Interviewer: The target is a ToxN/AbiQ family toxin from a Lachnospiraceae type III toxin-antitoxin system. Its sequence is: MALSFYDIDKEYVKYLQEGERNERGFTRVPNIEYPRNLPKFTCGVVLDVHEYKYYVPVSSYKMQKPDNILINIESERYNKVKGSLRFNYMFPVPDECINERIIADDPNKILLNLEWKFCNENEIRIRNKAKQTYSKVINKVNPSIVNNSCDFKLLERLCAEYQKQC

The binder is a nanobody, numbered sequentially along its chain, and starts as: QVQLQESGGGVVGPGGSLRLACAFSGRVSSSYLLAWFRQTPGEERDFVAAISSNGRHTSYGDFVEGRFTITRDNAKNTVNLQMNFLKPEDTADYYCAASDGNTLFPEDFYWGQGTQVTVSS

Modelled complex:
Amino acid sequence: MALSFYDIDKEYVKYLQEGERNERGFTRVPNIEYPRNLPKFTCGVVLDVHEYKYYVPVSSYKMQKPDNILINIESERYNKVKGSLRFNYMFPVPDECINERIIADDPNKILLNLEWKFCNENEIRIRNKAKQTYSKVINKVNPSIVNNSCDFKLLERLCAEYQKQC
Amino acid sequence: QVQLQESGGGVVGPGGSLRLACAFSGRVSSSYLLAWFRQTPGEERDFVAAISSNGRHTSYGDFVEGRFTITRDNAKNTVNLQMNFLKPEDTADYYCAASDGNTLFPEDFYWGQGTQVTVSS
């Protein structure tokens, strides 16, 4: 299945954030809106485990970290890193809580199309990074990756609970 | 309004120690997650440490390697960063940060002005 960009339902994101806060004292699930009406979006589905489909935030953060992939765009207009896929912040989302972001309708469609192209040219690498990050966190390979990532197993339980309430 | 003011930066030799402090006021309360970040010229801010609102949960950046300790005192409205075994690569501007709702994601933070730490012989 090809990668695409998605907006995530606001109430679902809040539900995940609150559940994670209640158990670990903080949440790694990002807010889905910037203060200036610039909605955050995700790339997915990057990982499908059991019945949980994962989406990874597309961020403007440009520093290389062990569990990100820098979005390098080389074109006549752009010739540098424009952001990153941040796999330690990925989270599961039910199908009823996603809306595909239509690139042609987006005010930043030129950049968004280049980012989409990058993601699909790197699909295998992106899916492998998602799988590796998931494995590191659930197997608790080291305390740093666990502390710096979403609690994937907790979020899966919350995802299942949210679906039952629908 | 949220106001954050760092102090305690300075110059220290390799292997030395510094204790950074951040005083906060306004709407920053016992419900906020508090954190430290650092920035070198030409780079983005990098995560150093965070402490949850009730103080029971901490998180540290990979490069900390057990050398730094974040603590908070909600009665005094302060957060501290004890930095030990300092290395030249720890030279940076250090920023105090606060997040409403205990969200540990940098784009959601209120930022202080920064305090310079220089580690040199």

Where does it sit?

Designer: On a site made mostly of loops, including the target's G25 to N31 stretch, which the binder's CDR3 runs alongside. All structures and binding changes here are computed predictions, not measurements.

Interviewer: Is the binder swap D108H worth pursuing?

Designer: No, it is predicted to bind worse. In CDR3, D108 forms a salt bridge with target K40 and a hydrogen bond with target N31. Histidine lacks the negative charge, a likely cost, though this candidate has no reliable modelled structure.

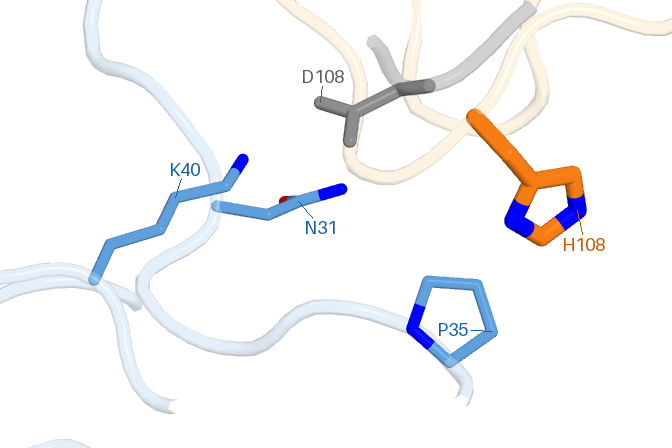
D108H overlaid on the parent pose near target N31, P35 and K40, with the old side chain gray, the new one orange and target residues blue. The close-ups each come from a single predicted structure, whose polar contacts are dashed; some don't hold up in repeat predictions, and the text doesn't count them.

Interviewer: What do T103V, L104E and D108N do together?

Designer: They impair predicted binding. In the parent sequence, T103 rests against target T27, and L104 against target F26 and R28. Adding charge at 104 or removing it at 108 could hurt, but the pose is uncertain and no single swap can be blamed.

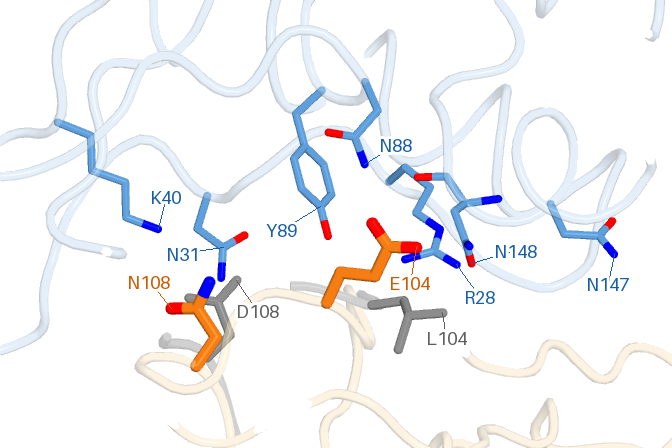
L104E and D108N overlaid on the parent pose near target R28, N31 and K40.

Interviewer: How does L104H stack up against the parent sequence?

Designer: Behind it, in the prediction. Histidine is more polar than leucine and may suit the ring of target F26 less well, although its placement is unresolved.

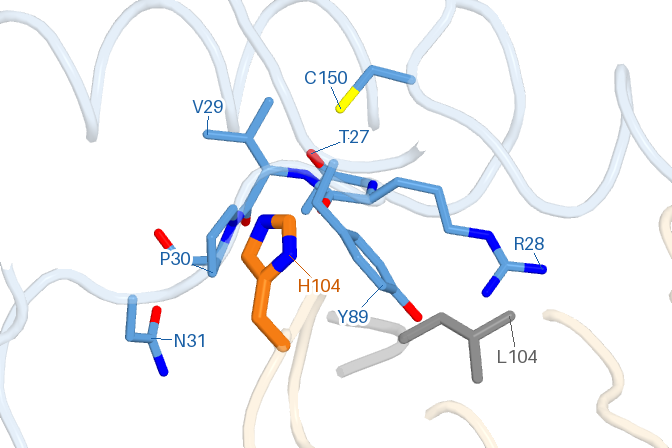
L104H overlaid on the parent pose near target T27, R28 and P30.

Interviewer: Is T103D worth pursuing?

Designer: No, it is expected to bind worse. No dependable pose emerges, but a charged group may be a poor substitute for threonine's contact with target T27. The starting design remains the parent sequence.

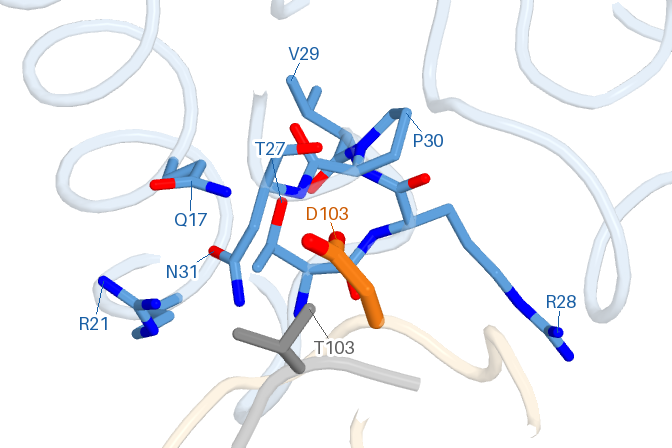
T103D overlaid on the parent pose near target R21, T27 and N31.

Interviewer: Explain what F105V does to binding.

Designer: It enhances predicted binding and is carried forward. This CDR3 phenylalanine lies against target P30 and Y89; valine keeps both and also meets target R28. Elsewhere, binder E107 gains a salt bridge to target R86, while D108 loses a hydrogen bond to target N31 but still bonds to its backbone. The smaller hydrophobic group may let the loop settle more comfortably.

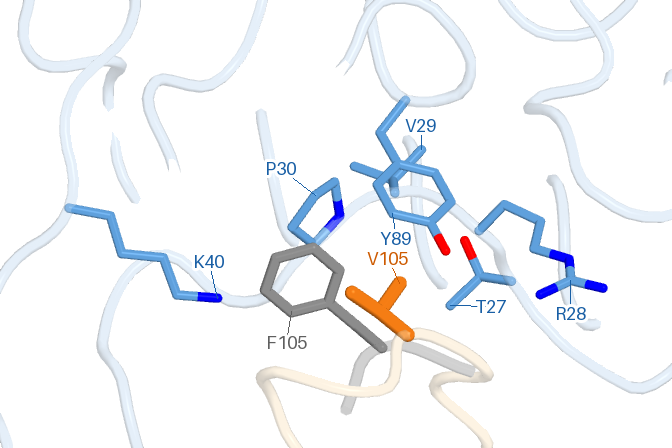
F105V beside target R28, P30 and Y89.

Interviewer: How does D108F compare with that parent sequence?

Designer: Far behind it, as modelled. Phenylalanine can supply neither the salt bridge to target K40 nor the side-chain hydrogen bond to N31's backbone. That is a plausible cause, with no trustworthy pose to confirm it.

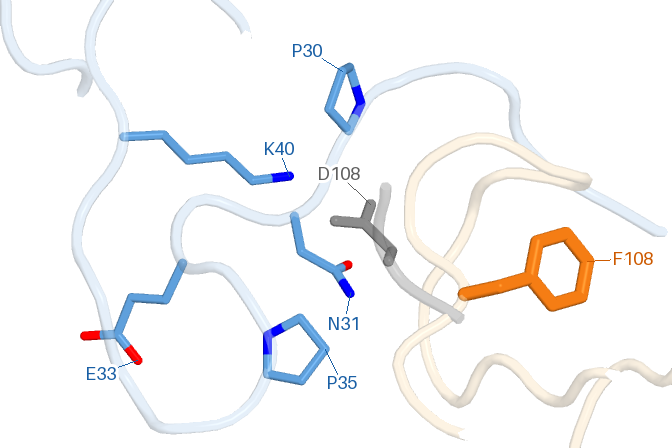
D108F overlaid on the parent pose near target N31, E33 and K40.

Interviewer: Is the candidate with N102F, L104V and E107D worth pursuing?

Designer: No, its computed binding is far worse. In the parent's CDR3, N102 touches target R21 and F26, L104 lies against F26 and R28, and E107 reaches target S59 and R86. The swaps add bulk at 102 and shorten the other side chains. Their effects cannot be separated, and the new contacts are uncertain.

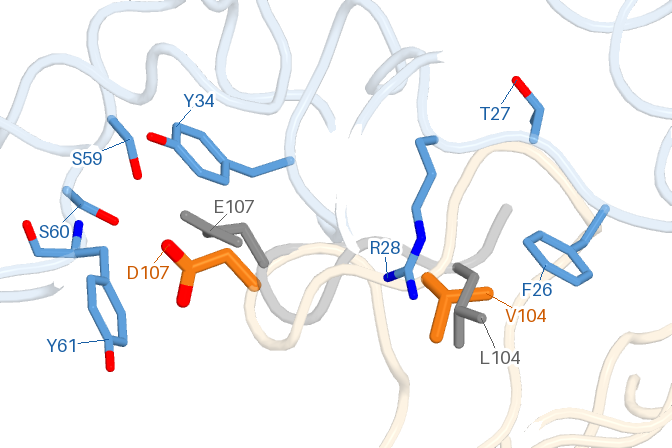
E107D and L104V overlaid on the parent pose near target F26, R28 and S59.

Interviewer: What does Y110H do?

Designer: It weakens predicted binding. Y110, at the end of CDR3, leans on target P35. Aromatic rings often pair well with proline, and the smaller, more polar histidine may do so less effectively, though it cannot be placed reliably.

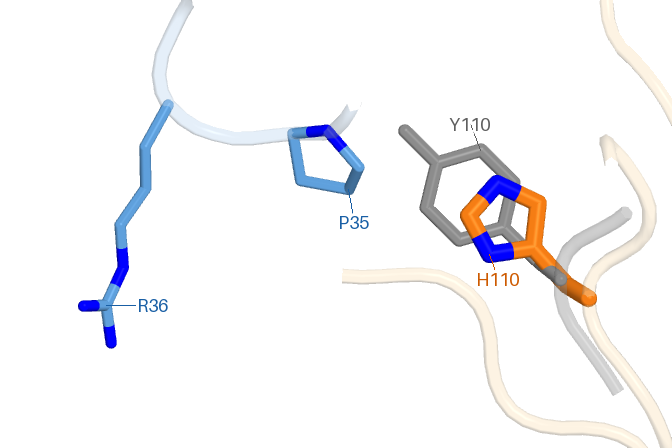
Y110H beside target P35 and R36.

Interviewer: And how does Y110R stack up?

Designer: Behind the parent sequence in predicted binding, again without a settled pose. Both replacements suggest that target P35 prefers tyrosine's broad ring, and Y110 stays.

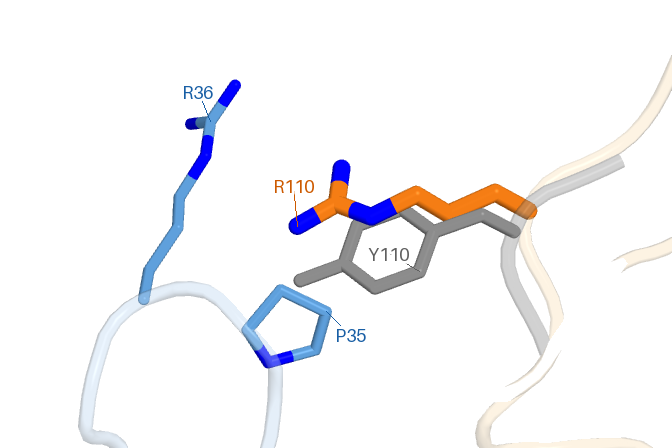
Y110R beside target P35 and R36.

Interviewer: Is combining S52N, T103V and L104W worthwhile?

Designer: Yes, it is predicted to bind far better and becomes the parent sequence. In CDR2, S52 only grazes target G25, whereas the longer asparagine hydrogen-bonds to its backbone. V103 stays against target T27 but gives up threonine's hydrogen bond to N31. W104 keeps leucine's contacts with target F26 and R28, and its backbone still bonds to T27 and R28. Binder H57 shifts from target G25 to F26, and E107 leaves target Y34. The new hydrogen bond and broader ring may both help, but the credit belongs to the set.

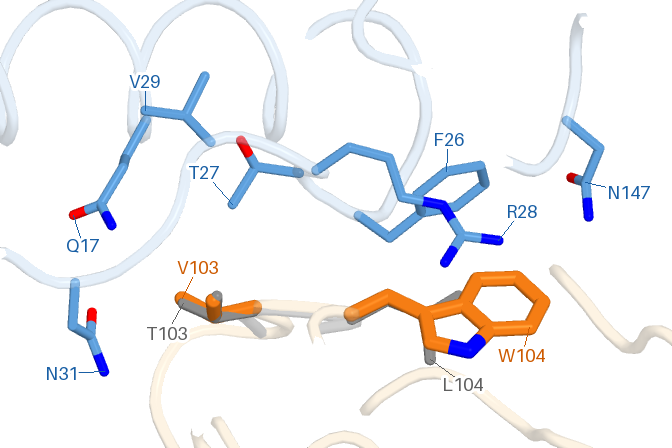
L104W and T103V beside target F26, T27, R28 and N31.

Interviewer: Explain what N52S, W104L and E107D do together.

Designer: They impair modelled binding. Serine loses the bond to target G25, while leucine keeps the same partners as tryptophan. D107 still bonds to target S59 but loses Y61 and the salt bridge to R86. The binder's framework residue E44 also loses its hydrogen bond to target Y61. Any of these changes could contribute.

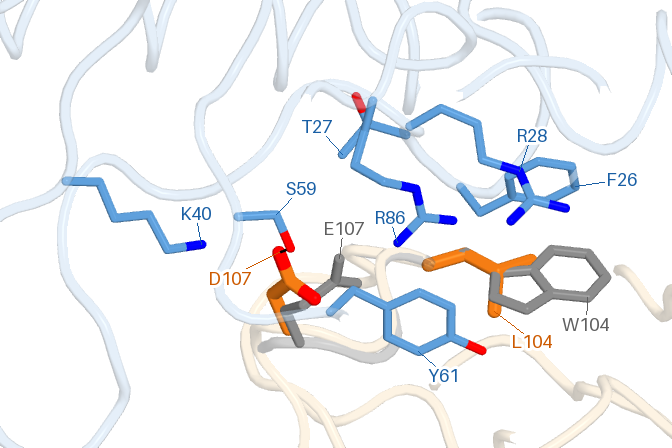
W104L and E107D beside target F26, R28, S59, Y61 and R86.

Interviewer: How does E107D alone compare with the parent sequence?

Designer: Far behind it, by prediction. Aspartate keeps target Y61 and R86 and adds a salt bridge to K65, but loses S59. The pose shifts, separating binder H57 from target F26 and binder D108 from target N31. Perhaps the shorter acid reaches its partners only at the expense of other contacts. The contacts don't fully explain why the drop is milder alongside N52S and W104L.

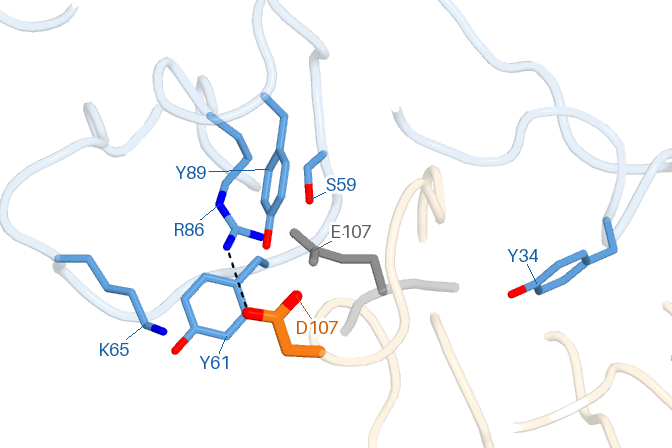
E107D beside target S59, Y61, K65 and R86.

Interviewer: Is V105I worth pursuing?

Designer: No, weaker binding is expected. Isoleucine keeps target P30 and Y89 but loses R28. Hydrogen bonds from binder E44, E107 and D108 to target Y61, S59 and N31, respectively, also disappear. Since phenylalanine also trails valine, this spot seems to favor a compact side chain.

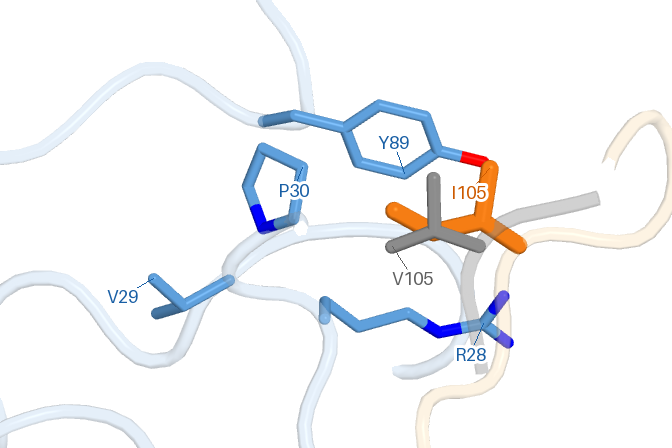
V105I beside target R28, P30 and Y89.

Interviewer: What does D108R do to binding?

Designer: It sharply impairs predicted binding. A positive side chain replaces the acid paired with target K40. The pose is undetermined, so repulsion is only an inference, but every replacement tried at 108 removes the negative charge, and each of those candidates falls behind.

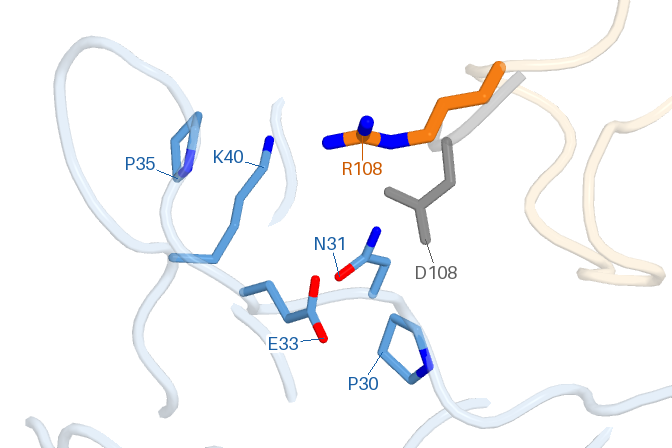
D108R beside target N31, E33 and K40.

Interviewer: How does N102D stack up against the parent sequence?

Designer: Ahead of it in predicted binding, so it is kept. Aspartate preserves asparagine's contacts with target R21 and F26 and the backbone-to-backbone hydrogen bond with T27, while adding a salt bridge to R21. Binder S53 gains a hydrogen bond to that arginine as G101's backbone loses one, and N52 settles against target G25. The likely benefit is a complementary charge with almost no change in shape.

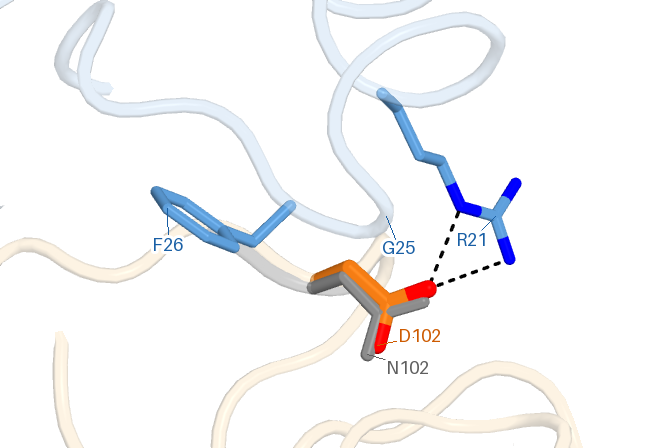
N102D beside target R21, G25 and F26.

Interviewer: Which design comes out best overall?

Designer: The one carrying S52N, N102D, T103V, L104W and F105V. It is predicted to bind far better than the start, with a confidently modelled interface. Its sequence is: QVQLQESGGGVVGPGGSLRLACAFSGRVSSSYLLAWFRQTPGEERDFVAAINSNGRHTSYGDFVEGRFTITRDNAKNTVNLQMNFLKPEDTADYYCAASDGDVWVPEDFYWGQGTQVTVSS

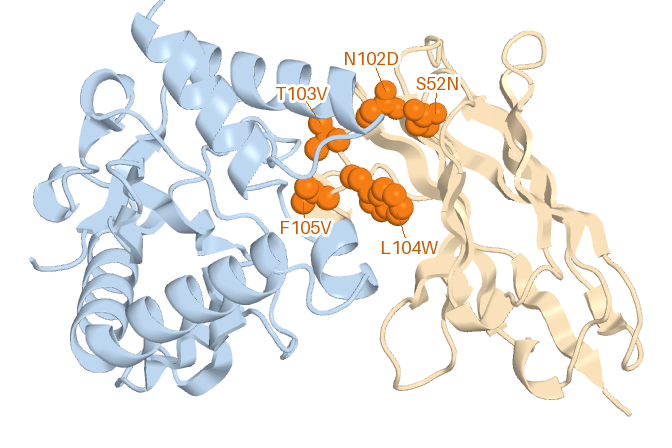
The whole final complex, with the target pale blue, the binder pale orange and side chains that differ from the start as orange spheres.

Interviewer: So what does this target want from a binder?

Designer: The predictions favor a CDR3 with a hydrophobic middle flanked by acids, its backbone hydrogen-bonded to target T27. In the middle, they favor compact V105 against target R28, P30 and Y89. V103 on target T27, broad W104 on F26 and R28, and CDR2's polar N52 bonding to G25 are supported as a group.

The acids each face a positive target residue: D102 meets R21, E107 meets R86, and D108 meets K40. Framework E44 likewise pairs with target K65, though no swap tests it.

The predictions argue against removing the charge at 108, shortening the acid at 107, enlarging valine at 105, putting aspartate at 103 or histidine at 104, and trading tyrosine at 110 for histidine or arginine.